Substitutions in a minibinder against an Elsinoe AA1-like protein

The target is an AA1-like domain-containing protein from Elsinoe.

Target sequence: MSWLLAICSLLATIQSCTAESTSMTSNPPDTSPSPTATLSAFTISNLTSFRPRARLTTKLRSRISFTFSDPTVPNGVDVATCELAWSSSADQYAYHVPDYTRCSNPFFGFRISNKTYNGPGTFRLNLQHAYQVNKSDSEWTTFFANLTLGPRRMRCSSTSKGTTCRQKTARLTAPITSSAP

Starting minibinder: MSPRDRFFRDLARLYLAYLGKKLGLTPEEQRELVREGLAEFKRNPSVATLENSAERFDARRRRRR

Structure prediction before any mutation:
């Protein structure tokens, strides 16, 4: 509802057509004003990752879940709930599948980047979100980003069942690095 | 229909199924929502179209029940 109006407002400000905006950087040489990319970044929240202890891998599955937001869409903020569970004996299987796992909104997808899983708090996510940039063109674009997780971003704790890691901050941002038709 | 168009139509179908499940639709109601929503998506291909289709469908369904 109100988010549709927020899109119009965001586009006006985020386009930074008025470059005089921020002195956030001392000598804003590079940067701040590249909000044409709009801080072209995905937002991740509530990231939780679990890996069972080795002796429990036949009874419990590894799991990842998070909320995936894209505030850069023209009409507000698209959001999805993303999750995956897999057998720990096939942890690399999630890396071996080249296809993205679809989220609750299947225009969002993610995968654990190949050969990066080093436990529930140390891995790289590949992220994607597709939408039609211009309705009249019927052209769909998929935007891609990556998010590397490790001790700086994740807090982990262990119990008799396994290790659970959670993102330390309320939001993690993943800069968009590429797109495809 | 191009392969790209089919791909995004298939994503739209999946999302409509998800929305229908969240609304507690019967299998018949779910098929009807998918049919109507895909027709609207063809005319205006966006996620908002799918969400609006589900909302209108639910409102009509509630008035009949």
């Amino acid at each position: 509802m109100s988010w549709l109006l927020a899109i119009c407002s965001l586009l006006a400000t985020i386009q930074s057509c008025t470059a005089e905006s921020t002195s956030m950087t001392s000598n804003p040489p590079d940067t701040s004003p590249s909000p044409t990319a709009t801080l072209s970044a995905f937002t991740i929240s509530n990231l939780t990752s679990f890996r069972p202890r080795a002796r429990l891998t036949t009874k419990l599955r590894s799991r990842i879940s998070f909320t995936f937001s894209d505030p850069t869409v023209p009409n507000g903020v698209d959001v999805a709930t993303c999750e995956l569970a897999w057998s720990s004996s096939a942890d690399q299987y999630a890396y071996h599948v080249p296809d993205y796992t679809r989220c609750s909104n299947p225009f969002f997808g993610f995968r654990i980047s190949n050969k990066t899983y080093n436990g529930p708090g140390t891995f790289r996510l590949n992220l994607q979100h597709a939408y039609q940039v211009n309705k009249s063109d019927s052209e769909w674009t998929t935007f891609f980003a990556n998010l590397t997780l490790g001790p700086r971003r994740m807090r982990c704790s262990s119990t008799s069942k396994g290790t659970t890691c959670r993102q330390k901050t309320a939001r993690l941002t993943a800069p968009i690095t590429s797109s495809a038709p | 229909m191009s392969p790209r168009d089919r791909f995004f139509r298939d994503l739209a179908r999946l999302y409509l199924a998800y929305l229908g499940k969240k609304l507690g639709l019967t299998p018949e109601e779910q098929r009807e929502l998918v049919r109507e929503g895909l027709a609207e998506f063809k005319r205006n291909p966006s996620v908002a179209t799918l969400e609006n289709s589900a909302e209108r469908f639910d409102a009509r369904r509630r008035r009949r029940r």

All structures and changes in binding here come from computation, and none was measured.

Step 1 makes K21R, N44K and S46T in the starting design, our first template, and the variant is predicted to bind more weakly. Of these binder residues, only N44 reaches the target, grazing K135. The variant cannot be placed reliably, and the sparse old contacts do not explain the loss.

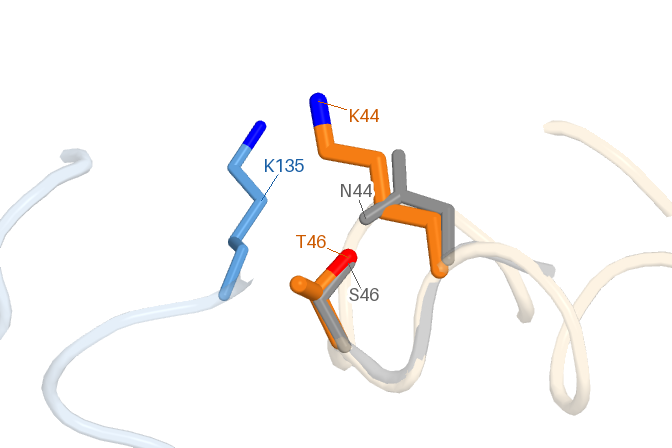
S46T and N44K overlaid near target K135, with old side chains gray, new ones orange and target residues blue. Throughout, dashed lines are the polar contacts of just the one model drawn; some don't hold up in repeat predictions, and the text doesn't count them.

Step 2, with R4E, F8H and Y15V, is predicted to bind more weakly. In the template's first helix, R4 hydrogen-bonds to the backbone of target W140 and P181, F8 lies against target F107, A130 and W140, and Y15 covers target N105 and P106. No dependable pose emerges, but glutamate cannot donate those hydrogen bonds, and histidine and valine offer less nonpolar surface.

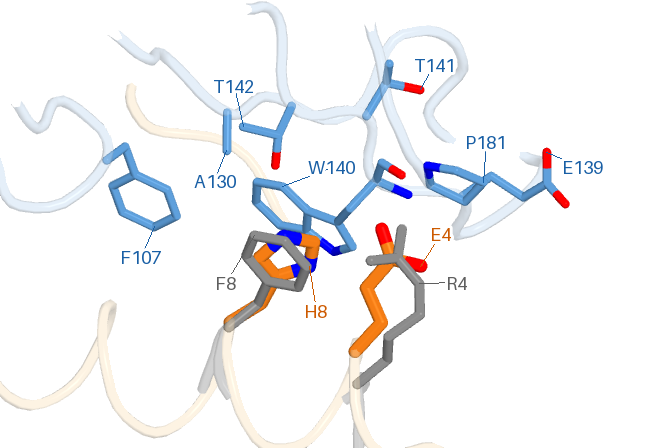
R4E and F8H overlaid near target F107, W140 and P181.

Step 3 combines L14I, Y18F and F41S, and predicted binding is much weaker. Binder L14 meets target P106, and Y18 meets target S104. F41, on the second helix, rests against target F107 and W140. With the new pose unresolved, trading that ring for a small polar serine is only a plausible cause.

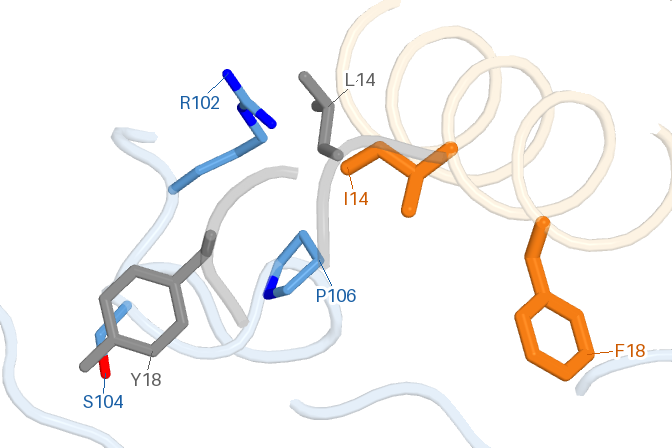
L14I and Y18F beside target R102, S104 and P106.

F7L, Y15I and E51I make up step 4, which is predicted to bind far more weakly. Binder F7 only brushes target R102, and E51 has no lasting partner. The variant's placement is uncertain, though isoleucine may cover target N105 and P106 less well than the flat ring of Y15.

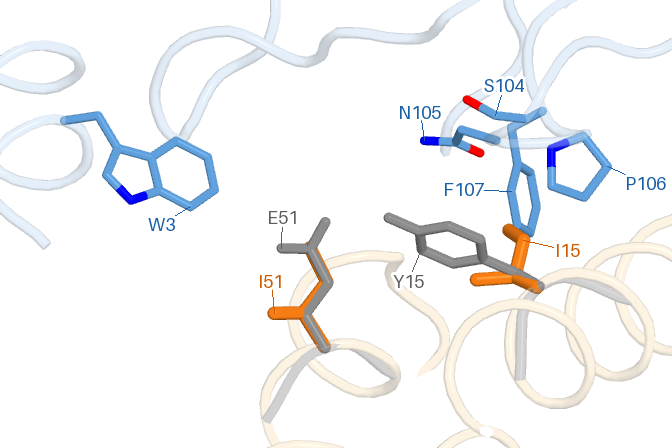
Y15I and E51I overlaid near target N105, P106 and F107.

In step 5, F8L, Y15S and P45Q give a binder predicted to bind more weakly. Two rings leave the first helix, and the loop loses a rigid proline that lies against target Q132 and W140. Any of these could matter, and no trustworthy pose separates them.

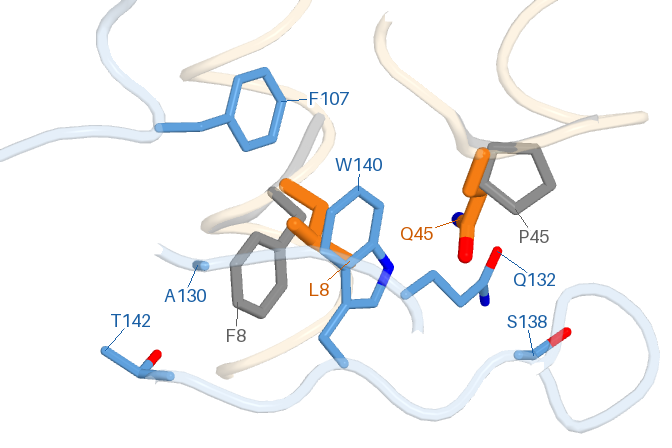
P45Q and F8L overlaid near target F107, Q132 and W140.

Step 6 introduces F8Y, V47I and T49V, and is predicted to bind more weakly. Binder F8 and the third helix's V47 both touch target F107, while T49 makes no regular contact. Added bulk might crowd F107, but the new geometry is unknown.

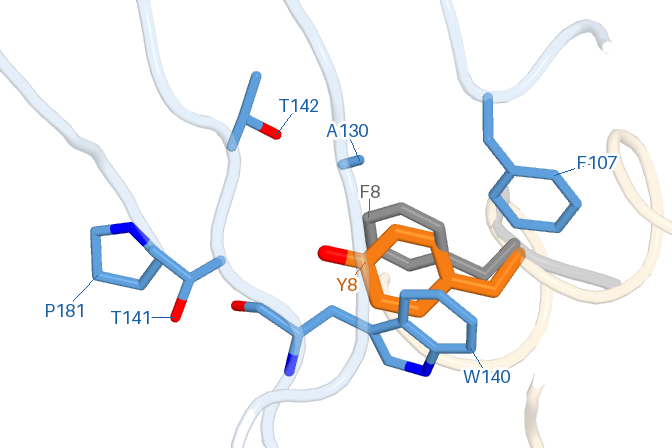
F8Y overlaid near target F107, A130 and W140.

With L14Y, Y15S and L50N, step 7 is predicted to bind much more weakly. Binder L14 and Y15 flank target P106, and L50 touches target F107. The model settles on no pose. Serine and asparagine would probably leave these nonpolar side chains poorly covered.

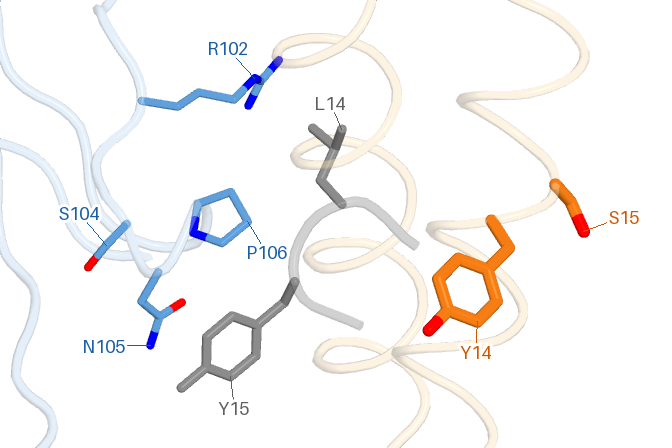
Y15S and L14Y overlaid near target N105 and P106.

Step 8 tries R4E, L11A and Y15M, and the prediction is weaker binding. Binder L11 spans target R102, P106 and F107, a reach alanine lacks. The hydrogen bonds of R4 and the ring of Y15 go too, so without a reliable pose the blame cannot be divided.

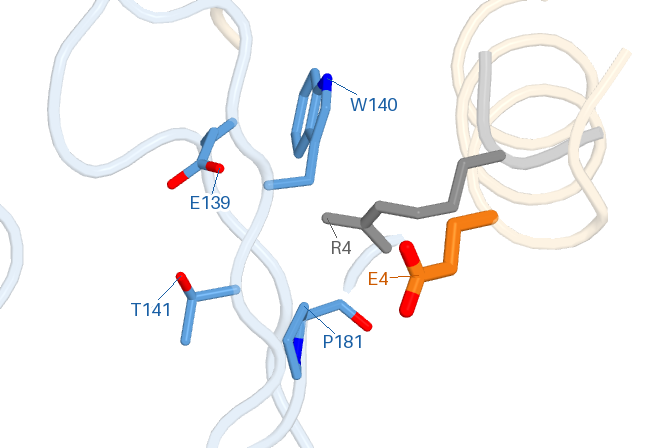
R4E overlaid near target W140 and P181.

Step 9, carrying F7R, L11A and V47I, is predicted to bind more weakly. Its pose is unresolved. Besides shortening L11 and enlarging V47 next to target F107, it puts a positive charge near target R102, which may repel it.

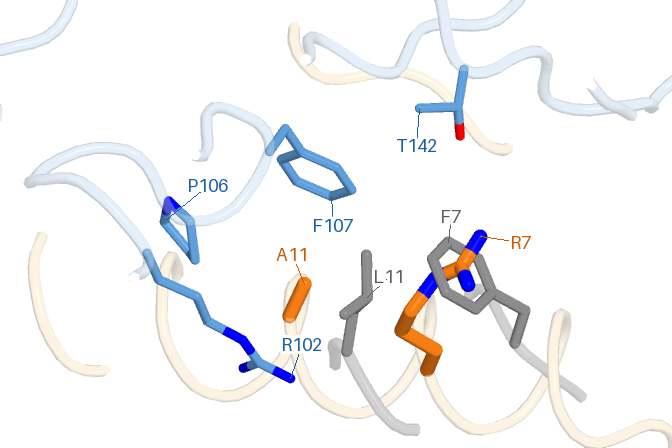
L11A and F7R beside target R102, P106 and F107.

Step 10 makes F7Y, F8Y and K22Q, and is predicted to bind much more tightly. The binder shifts. Its Y7 still only grazes target R102, while Y8 stays against target F107 and W140 but leaves A130. Binder Q22 brushes target W3 and I7, where K22 had no partner, and L14 gains target R102.

Tyrosine preserves the aromatic surface while adding a polar tip, but these modest contact changes do not clearly explain so large a gain. F8Y also appears in step 6, so its companions evidently matter. All three substitutions enter the template.

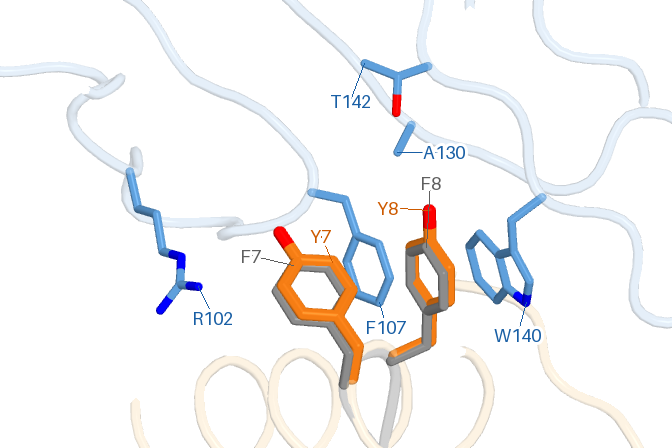
F8Y and F7Y near target R102, F107 and W140, with the old binder overlaid on the new pose.

R9Y, S46T and R63A follow in step 11, which is predicted to bind far more weakly. Binder positions 9 and 63 have no stable target contact before or after, and position 46 loses its faint touch on target Q132. The pose moves, so that binder Y8 regains target A130 while L14 leaves target P106. The effect may therefore be indirect.

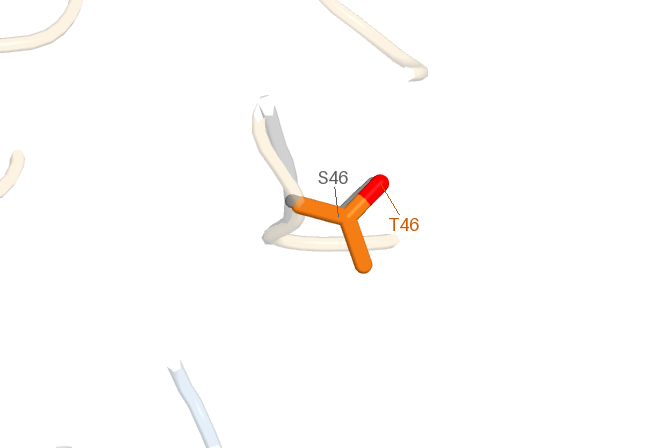
S46T, with the old binder overlaid on the new pose and no target residue close enough to draw.

For step 12, with R4L, L11D and F41S, predicted binding is much weaker. No convincing pose remains. Leucine cannot replace R4's hydrogen bond to the backbone of target W140, aspartate would put a charge against target P106 and F107, and serine removes a ring from beside target F107 and W140.

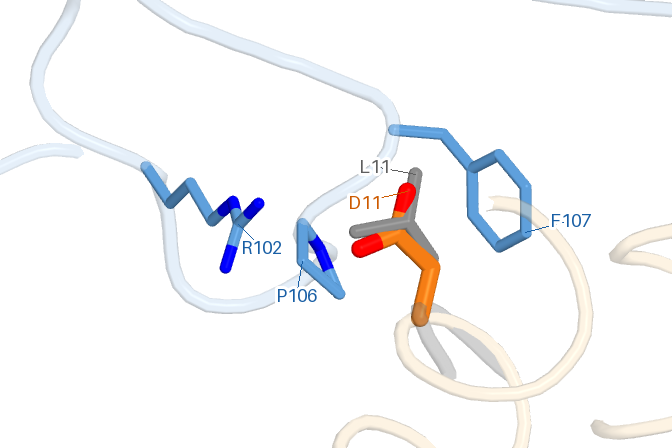
L11D overlaid near target R102, P106 and F107.

Step 13 makes Y8W, L11I and P45N, and is predicted to bind much more weakly. Binder W8 leaves target F107 and W140 for M24, S104 and N105, and hydrogen-bonds to the backbone of target S26. Binder I11 keeps target P106 but swaps R102 and F107 for N105. Binder N45 loses target Q132, and R4 loses its bond to target W140. Tryptophan may be too large for the original site.

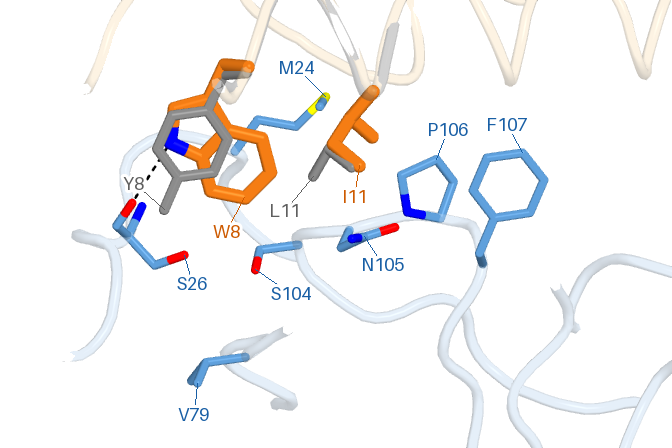
Y8W and L11I near target M24, S26, N105 and P106, with the old binder overlaid on the new pose.

L11V, L14K and V47I, in step 14, are predicted to make the binder bind far more weakly. Both template leucines contact target R102 and P106, and V47 contacts target F107. The variant cannot be positioned with confidence, but valine shortens the reach at 11, and lysine brings a like charge toward R102.

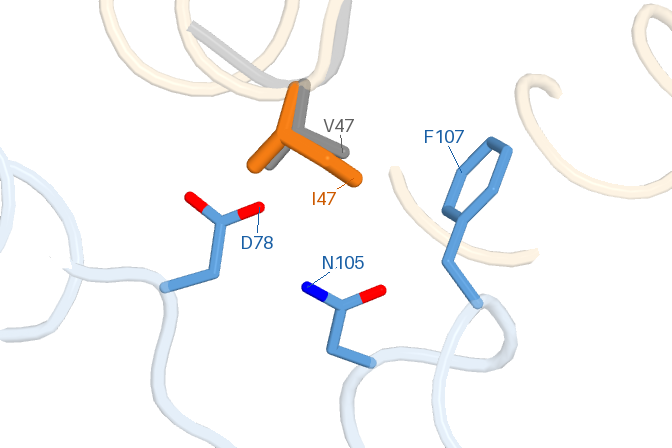
V47I overlaid near target D78, N105 and F107.

Step 15 combines F41Y, N44K and S46T, and is predicted to bind much more tightly. Binder Y41 leaves target F107 but stays against W140 and now hydrogen-bonds to it. Binder T46 nestles against target S136, D137 and S138, whereas S46 only grazed Q132. Position 44 has no persistent contact either way.

As the pose shifts, binder Y7 hydrogen-bonds to target Q128, and Y8 bonds to target T142 and touches P181. The hydroxyls added in step 10 now seem to have partners. In exchange, binder Y8, L11 and Y15 lose target F107, P106 and S104, respectively. F41Y is a tempting explanation, since the other two substitutions appear in step 1, but it is never tested alone. All three join the template.

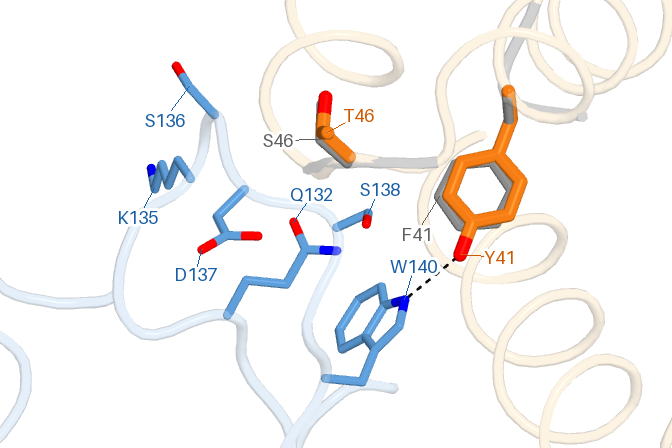
S46T and F41Y near target S136, D137, S138 and W140, with the old binder overlaid on the new pose.

Step 16, with Y8E, T46S and V47S, is predicted to bind far more weakly. The binder adopts another pose, in which its E8 and S46 have no lasting partners. Binder V47 had touched target F107, Q132, K135 and W140, whereas S47 moves to target R102 and bonds to the backbone of C103. Losing so much nonpolar surface probably loosens the original fit.

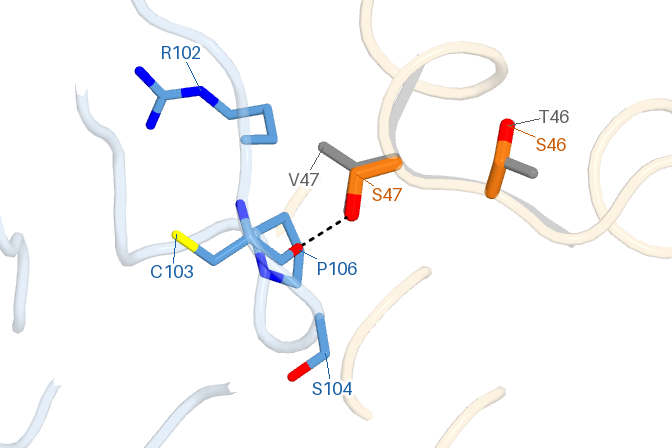
V47S and T46S near target R102 and C103, with the old binder overlaid on the new pose.

In step 17, A17G, K21R and R63A give much weaker predicted binding. None of the old residues contacts the target consistently. Binder R21 now grazes target S104, and Y15 loses target N105, which hardly explains the drop. Glycine may destabilize the first helix.

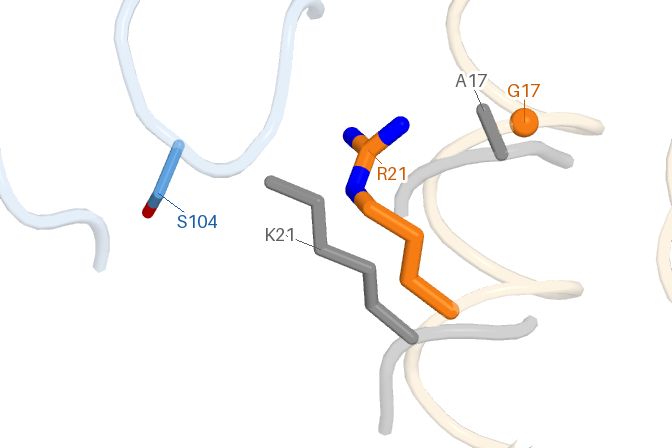
K21R and A17G near target S104.

Step 18 makes Y18F, L23G and E55R, and is predicted to bind much more weakly. Binder Y18 lay along target S104, N105 and P106, but F18 meets target F107 and W140 in a different pose. Positions 23 and 55 remain without regular contacts. The missing hydroxyl may suit that partly polar loop less well, or glycine may loosen the fold.

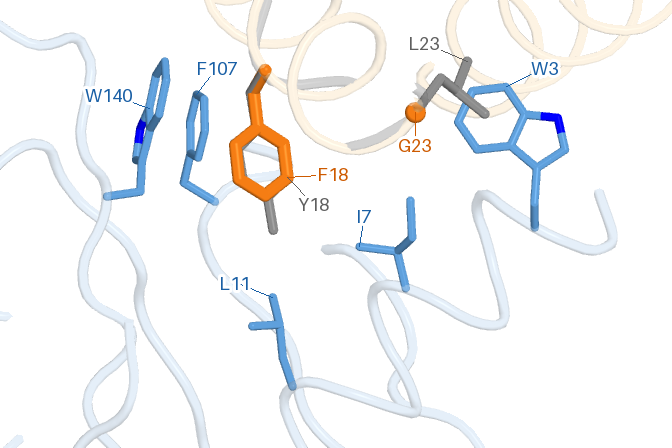
Y18F and L23G with target F107 and W140, the old binder overlaid on the new pose.

The best design is the step 15 template, which carries F7Y, F8Y, K22Q, F41Y, N44K and S46T and is predicted to bind much more tightly than the start.

Final sequence: MSPRDRYYRDLARLYLAYLGKQLGLTPEEQRELVREGLAEYKRKPTVATLENSAERFDARRRRRR

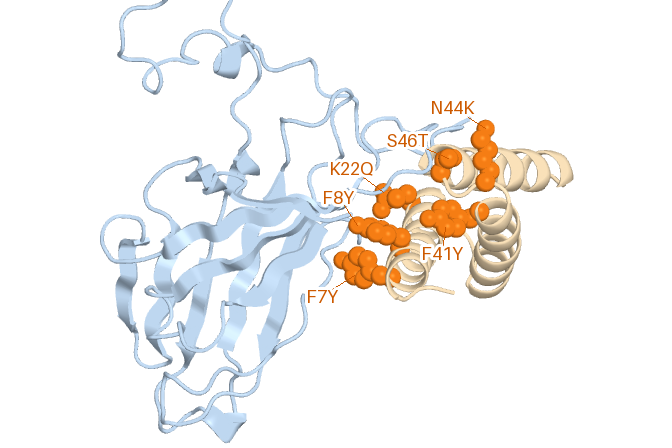
The final complex, with the target pale blue, the binder pale orange and changed side chains as orange spheres.

The predictions favor a binder that covers target P106, F107 and W140 with nonpolar surface and forms hydrogen bonds around them. On the first helix, that means leucines at 11 and 14 near target R102, tyrosines at 15 and 18 along the target's P106 loop, and arginine at 4 for the backbone of target W140 and P181. Tyrosines at 7, 8 and 41 supply bonds to target Q128, T142 and W140.

Binder P45, T46 and V47 offer compact side chains to the target loop from Q132 to W140. The backbones of binder P45 and V47 bond to target Q132, while target K135 forms a backbone bond with binder A48 and a salt bridge with E51.

Because substitutions always come in groups, the warnings are inferences. The predictions disfavor shrinking or charging the nonpolar contacts, replacing the rings at 15 and 41 with small side chains, placing tryptophan at 8, and putting glycine into the first helix.